An asparagine sits in a short loop between two strands of this phage tail protein, next door to a glycine. That loop, its strands and the nearby helices form the site for our binder, an antibody Fv.

The target sequence is: MALTEQERAVLLARLDEAREALHQMELGRAEISLSYNGESVTYAAANIGALRQYVRDLEAKLGLRRFARARSRGVIFG

The starting antibody is: VH: EVKLEESGGGLVQPGGSMKLSCVASGFSISNYDMNWVRQSPEKGLDWVAEILSKKLKYVTHYAESVKGRFTISRDDSKNSVYLQMNNLRPEDTGIYYCTPLSTKDDYWGQGTLVTVSA VL: DVVMTQTPLSLPVSLGDQASISCRSSQSLEEFPGFNSLHWFLQKPGQSPKLLIYKVSNRYSGVPERFSGSGSGTDFTLKISRVEAEDLGVYFCSQHSIASITFGGGTKLEIK

Predicted complex (target, then binder):
């Protein structure tokens, strides 16, 4: 899937932000908020799975993979 | 009280250049992605450019119609956003607004008029 | 590029009428699961645009309950249950994707 240079730059910035948020929560931060196109979403223990999924979704759009492993990927995007 | 004030508009010939400024008061732009949106009778509302917040590394992106000709920038220490417009065309004519386009904080300036005409 | 098409371009009404404005996108606006950035703005004469409805159906602060938004996929609707004089103006839908932000062409709500 071909991304424009501009799309890739925005996705990378969003991915970096999301990865840092996930890292801070794993270090024990109780809540963290991200902004998506002017909207704020707050993550906490109850919905941290949604943040993990968001990170995976961004990685998939960027074509980034660290490991060759089996995963159920198509369930969320159809 | 929150205020966004755009300035720098005016009359310019095709092929010319112009720099717009937007100064915010009553809130800090540092946590917002910031946008220029223009409006004309012929085209209605037309997004021009966005510069993301410092947290998002100030990444910029542009409408295809202005890419390569316009440059958005910001100076968070002056609470300001800028739009450098080069190689202006008659279709760039319109009122230019500065706004975060935020669903939490719906702030818009009054706009500054840019007229590109021979 | 995502094209946003609004209908009608002009909507003459009498005060107290129900009004319905349609917005259609050239592609699905759900860029990620749960991220639909279809918004509605109202611009009154001489004013900048003001946010009315965000994420399809959420009213922005201070927006009266007579305004409602609905839709999914590529088809979205703004309804006003009883038009008041303060509702007159031009309504715009918008989409906010990673690639770009685009607006519909506008619908002018005006007195018959």
């Amino acid at each position: 899937m071909a991304l424009t240079e501009q799309e890739r730059a925005v996705l990378l910035a969003r991915l970096d932000e999301a990865r840092e948020a996930l890292h801070q929560m794993e270090l024990g931060r109780a809540e963290i908020s991200l902004s998506y196109n002017g909207e704020s979403v707050t993550y906490a223990a109850a919905n941290i799975g949604a943040l993990r999924q968001y990170v995976r979704d961004l990685e998939a759009k960027l074509g980034l993979r660290r490991f060759a492993r089996a995963r159920s990927r198509g369930v969320i995007f159809g | 009280e929150v205020k966004l004030e755009e300035s720098g508009g005016g009359l310019v010939q095709p092929g010319g250049s112009m720099k717009l400024s937007c100064v915010a008061s009553g809130f800090s732009i540092s946590n917002y992605d910031m946008n220029w949106v223009r409006q004309s009778p012929e085209k209605g509302l037309d997004w021009v450019a966005e510069i993301l917040s410092k947290k998002l590394k100030y990444v910029t992106h542009y409408a295809e119609s202005v890419k390569g000709r316009f440059t958005i920038s910001r100076d968070d220490s002056k609470n300001s956003v800028y739009l450098q417009m080069n190689n202006l065309r008659p279709e760039d004519t319109g009122i230019y607004y500065c706004t975060p386009l935020s669903t939490k904080d719906d702030y818009w300036g009054q706009g500054t008029l840019v007229t590109v005409s021979a | 590029d995502v094209v946003m098409t609004q209908t009608p371009l002009s909507l003459p009404v009498s005060l107290g009428d129900q009004a319905s404005i349609s917005c259609r996108s050239s592609q699905s606006l759900e860029e990620f699961p749960g991220f639909n950035s279809l918004h509605w703005f109202l611009q009154k004469p001489g004013q900048s645009p003001k946010l009315l409805i965000y994420k399809v159906s959420n009213r922005y602060s201070g927006v009266p309950e007579r305004f409602s938004g609905s839709g999914s996929g590529t088809d979205f609707t703004l309804k006003i249950s009883r038009v008041e004089a303060e509702d007159l103006g031009v309504y715009f839908c918008s989409q906010h994707s990673i690639a770009s932000i685009t607006f519909g062409g506008g619908t002018k709500l005006e007195i018959k």

Every structure and binding effect here is computed, with nothing measured. Numbering runs sequentially along each chain. Antibody residues carry VH or VL, and bare numbers belong to the target.

At the start, CDR-H2 lies along the helix bearing V10, A13 and E17, while CDR-H3 meets G38. VL H96 touches the asparagine, N37, and VL F32 rests against D57, L58 and K61. Each design is compared with the parent sequence, meaning the best one so far.

How would binding shift if the antibody took on VH K104→D? It would probably strengthen. The CDR-H3 lysine only grazes G38, whereas the aspartate lies against E39 and hydrogen-bonds to the backbone of S40. A short side chain that accepts hydrogen bonds seems to suit this strand, even though VH K55 loses its salt bridge to E17. The mutation is carried forward.

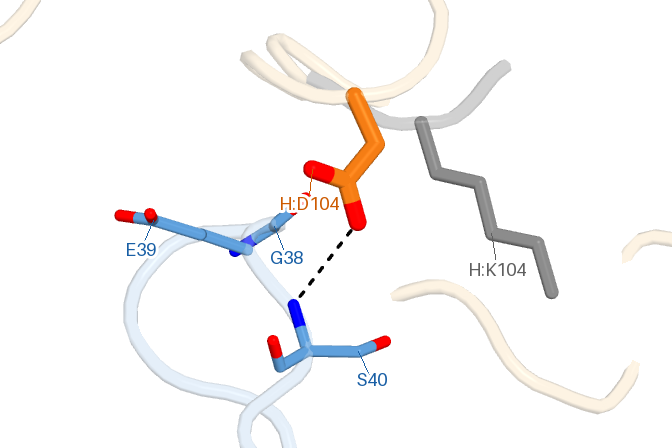
VH K104→D beside G38, E39 and S40, with the old side chain in gray, the new one in orange and the target in blue. Each close-up shows one of several predicted models, with close polar atoms joined by dashes; a bond that most other predictions lack is treated as absent in the text.

Does VH K55→R/VH T103→I/VL H96→R improve on the parent sequence? Yes, predicted binding improves. All three old residues make only glancing contact in the parent. Now VH R55 forms a salt bridge with E17, VH I103 leans on E39 and bonds backbone to backbone with G38, and VL R96 hydrogen-bonds to N37. Arginine's reach may help, but the credit can't be divided. All three stay.

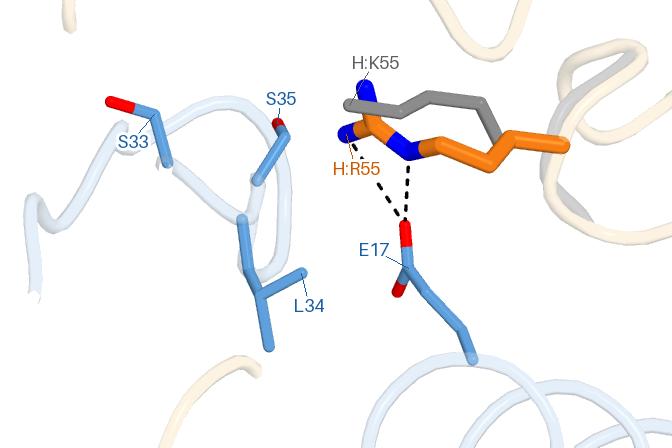
VH K55→R near E17, S33, L34 and S35.

Will the target be bound less tightly after VH V59→Y/VL P33→I/VL A99→Y? Yes, much less tightly in the prediction. The pose shifts: VH Y59 trades V10 for A13, VL I33 keeps Y54 but loses Y36, and VL Y99 trades Q6 for L11. Tyrosines may be too bulky where small side chains met the helix, though losing the proline could also matter. The parent stands.

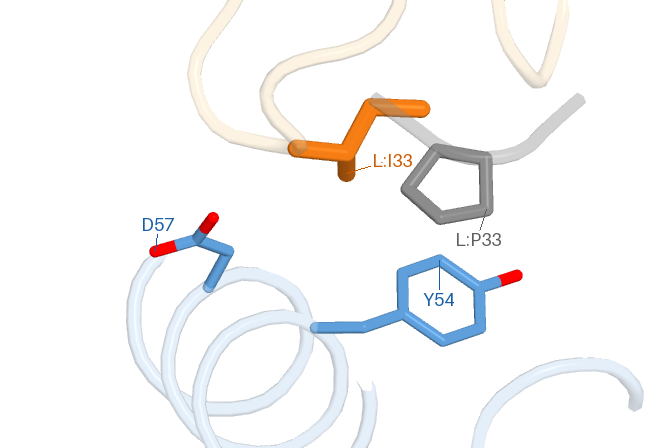
VL P33→I near Y54 and D57, with the old binder laid onto the new pose.

What would VL F35→K/VL S37→F/VL S97→G do to binding? It would likely get stronger. In CDR-L1, VL K35 hydrogen-bonds to Y36 where the phenylalanine touched V10, and VL F37 settles against N37, which the serine did not steadily reach. VL G97 just brushes N37. The unchanged VL E31 also gains a salt bridge to R14 and a hydrogen bond to N37. A better fit around the loop plausibly outweighs the contacts that CDR-H3 loses at G38. This becomes the parent sequence.

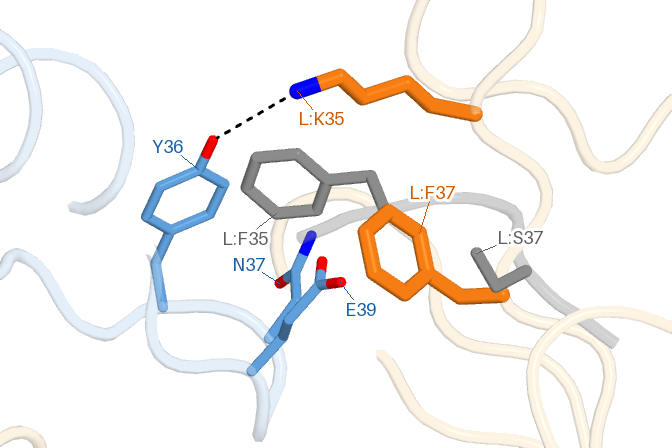
VL F35→K/VL S37→F near Y36, N37 and E39, with the old binder laid onto the new pose.

Is VH L52→I/VH V59→W/VH S102→N an improvement on the parent? No, computed binding declines sharply. VH N102 gains a hydrogen bond to S40, but both VH I52 and VH W59 lose touch with V10, and VH H61 and VH Y62 let go of Q6. A large ring at VH 59 may again disturb the fit along the helix, though it has company both times.

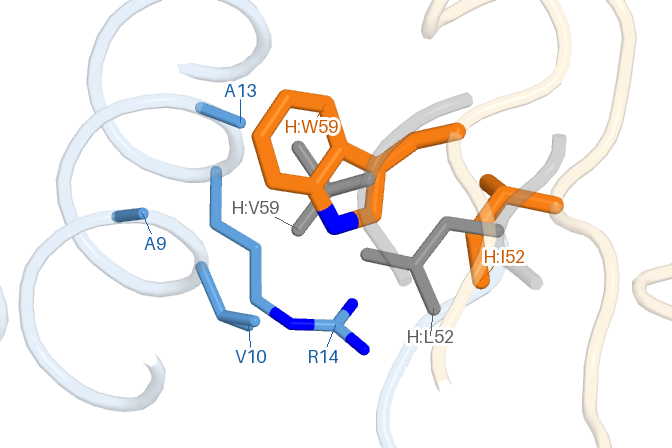
VH V59→W/VH L52→I beside A9, V10, A13 and R14.

Will the grip loosen after VH R55→F/VH L56→W/VL F32→W? Yes, it is predicted to loosen greatly. No reliable binding arrangement emerges, so there are no new contacts to read. Phenylalanine cannot replace the salt bridge to E17, and the tryptophans may crowd spots that VH L56 and VL F32 already filled.

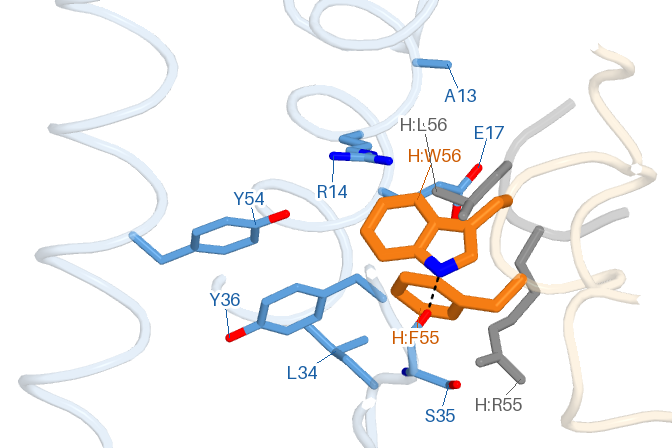
VH L56→W/VH R55→F with target residues including A13, R14, E17 and Y36.

How would binding respond to VL I98→E? It would likely weaken a great deal. This CDR-L3 isoleucine nestles among E7, V10 and L11. Glutamate keeps L11 and finds a salt bridge with K61, but VL E31 loses its bonds to R14, N37 and K61. A negative charge is probably unwelcome on a greasy patch beside the acidic E7.

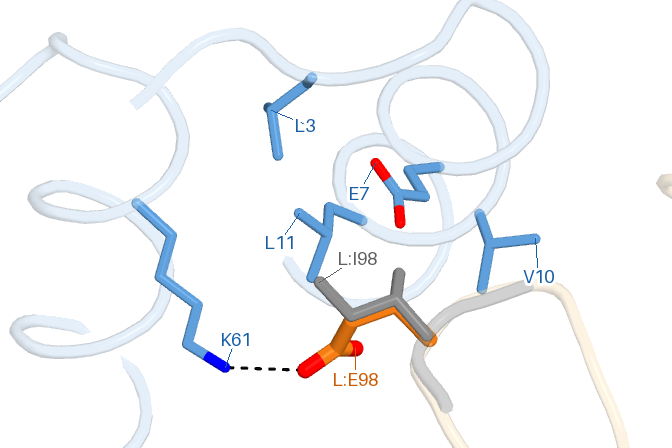
VL I98→E among L3, E7, V10, L11 and K61.

Does VH L56→Y/VH I103→Q/VL I98→L bind better than the parent sequence? No, predicted binding is far poorer. The complex cannot be modelled with confidence, which leaves the cause open. The parent's VH L56 fits against A13, R14 and E17, and this is another design with an aromatic there that finds no clear placement.

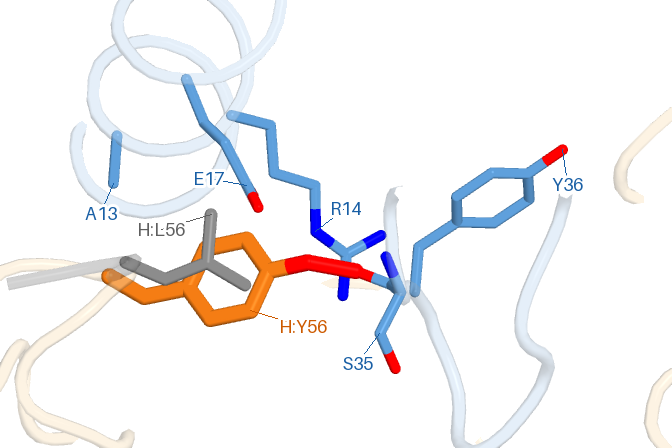
VH L56→Y with A13, R14, E17, S35 and Y36.

Will the target be held less tightly after VH I103→F? Yes, less tightly by computation. The phenylalanine keeps the backbone bond to G38 and the contact with E39, and also presses against G38. Elsewhere, R14 switches its salt bridge from VL E31 to VH D33. The local contacts don't explain the decline.

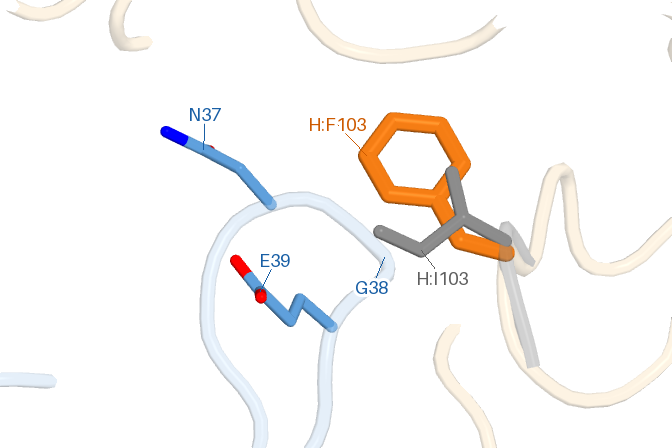
VH I103→F beside N37, G38 and E39.

How would binding change with VL F32→V? It would probably weaken. The CDR-L1 ring spans Y54, D57 and K61, while valine loses Y54 and only skims the others. Its neighbor VL E31 also drops R14 and N37. Valine looks too short to cover this helix surface.

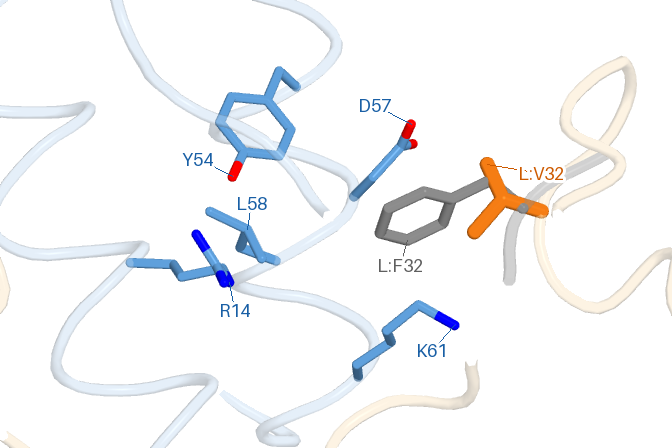
VL F32→V near R14, Y54, D57, L58 and K61.

Does VL F32→Y beat the parent? No, modelled binding declines. Of the phenylalanine's partners, tyrosine keeps only K61. VL E31 loses its bonds, and VL R96 ends up near the like-charged R14. The added hydroxyl may stop the ring from seating, so being aromatic is apparently not enough.

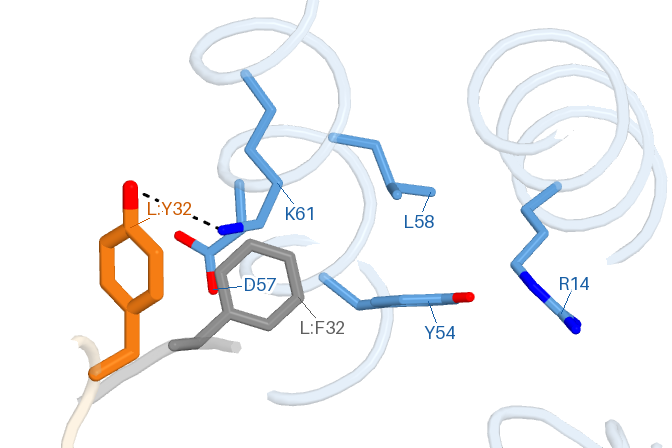
VL F32→Y near R14, Y54, D57, L58 and K61.

Will binding be looser after VH D104→L? Yes, it is expected to be much looser. Leucine touches S40, but its side chain cannot hydrogen-bond to the backbone as aspartate does, and the VL E31 bonds disappear too. Neither lysine nor leucine makes that backbone contact, which suggests that the position wants an acceptor.

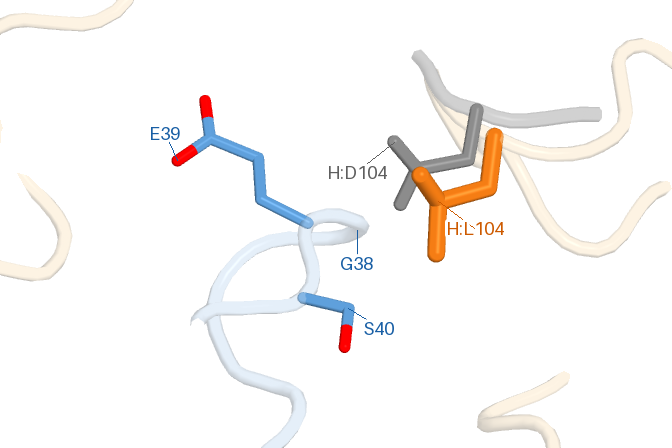
VH D104→L beside G38, E39 and S40.

How would binding shift with VL I98→A? It would probably stay about the same. Alanine gives up V10 but still meets E7 and L11, and VL E31 keeps its partners. Bulk seems dispensable here, which points to charge as the trouble with glutamate. With no gain, the parent keeps its isoleucine.

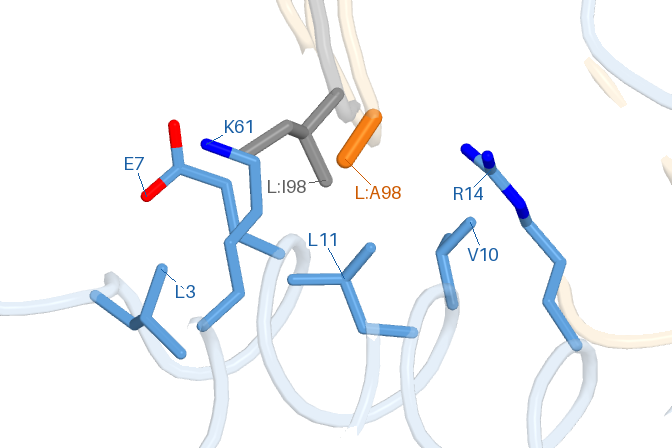
VL I98→A near L3, E7, V10, L11, R14 and K61.

Is VH R55→K/VL F37→S/VL I98→L better than the parent sequence? No, predicted binding falls a long way. VH K55 still pairs with E17, but VL S37 hardly reaches N37, VL L98 loses V10, and VL E31 comes free. Since alanine at VL 98 also loses V10 at no apparent cost, the missing ring at VL 37 is a reasonable suspect, though it is not tested alone.

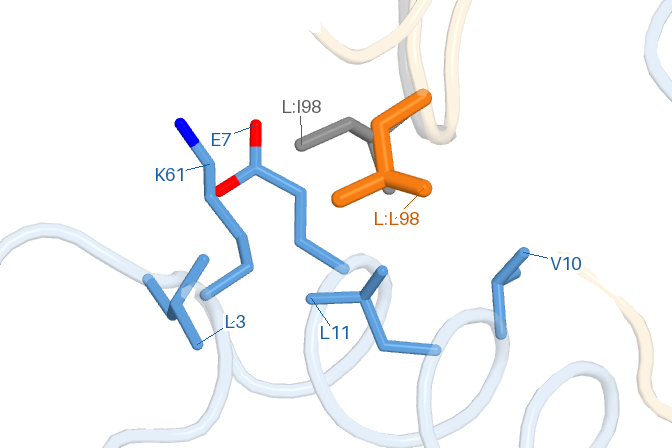
VL I98→L among L3, E7, V10, L11 and K61.

Will the target be bound less tightly after VH Y58→G/VL K35→F/VL R96→H? Yes, far less tightly in the model. VH 58 makes no lasting contact either way. VL F35 spreads over V10, L11, R14 and N37 but gives up the hydrogen bond to Y36. VL H96 still touches N37 without bonding to its backbone, and VL E31 again loses its partners. The added nonpolar contact seems a poor trade for these polar links.

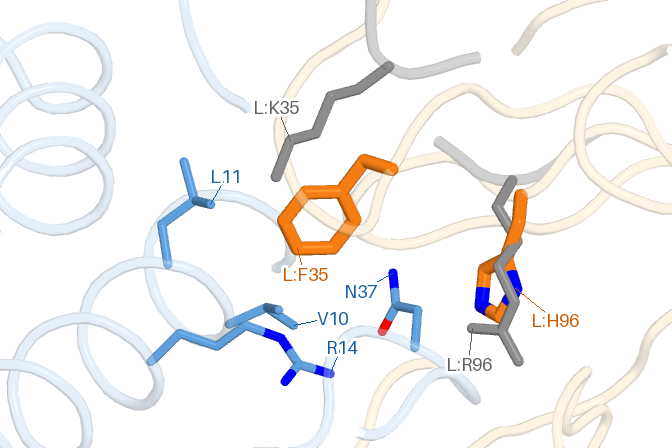
VL K35→F/VL R96→H near V10, L11, R14 and N37, with the old binder laid onto the new pose.

The best design overall carries VH K55→R/VH T103→I/VH K104→D and VL F35→K/VL S37→F/VL H96→R/VL S97→G. It is predicted to bind far better than the start, with a confidently modelled interface.

Its sequence is: VH: EVKLEESGGGLVQPGGSMKLSCVASGFSISNYDMNWVRQSPEKGLDWVAEILSKRLKYVTHYAESVKGRFTISRDDSKNSVYLQMNNLRPEDTGIYYCTPLSIDDDYWGQGTLVTVSA VL: DVVMTQTPLSLPVSLGDQASISCRSSQSLEEFPGKNFLHWFLQKPGQSPKLLIYKVSNRYSGVPERFSGSGSGTDFTLKISRVEAEDLGVYFCSQRGIASITFGGGTKLEIK

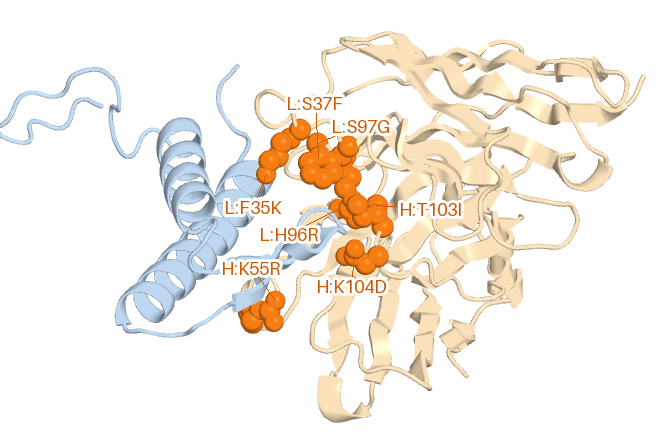
The whole final complex, with the target in pale blue, the antibody in pale orange and the side chains that differ from the start as orange spheres.

So what does this target want? The clearest preferences in the predictions come from single mutations: aspartate at VH 104 for the S40 backbone, phenylalanine at VL 32 across Y54, D57 and K61, isoleucine over phenylalanine at VH 103, and an uncharged residue such as isoleucine or alanine at VL 98.

Around Y36 and N37, the predictions favor hydrogen-bond donors at VL K35 and VL R96 and a ring at VL F37, although this evidence comes from grouped mutations. They also favor keeping VL E31 paired with R14, a link missing from many weaker designs. Along the helix, the favored arrangement sets aliphatic VH L52, VH L56 and VH V59 against V10 and its neighbors, with positive VH R55 and VH K57 facing E17 and D16.

The predictions argue against an acid at VL 98, a greasy side chain at VH 104, valine or tyrosine at VL 32 and, more tentatively, large aromatics at VH 56 and VH 59.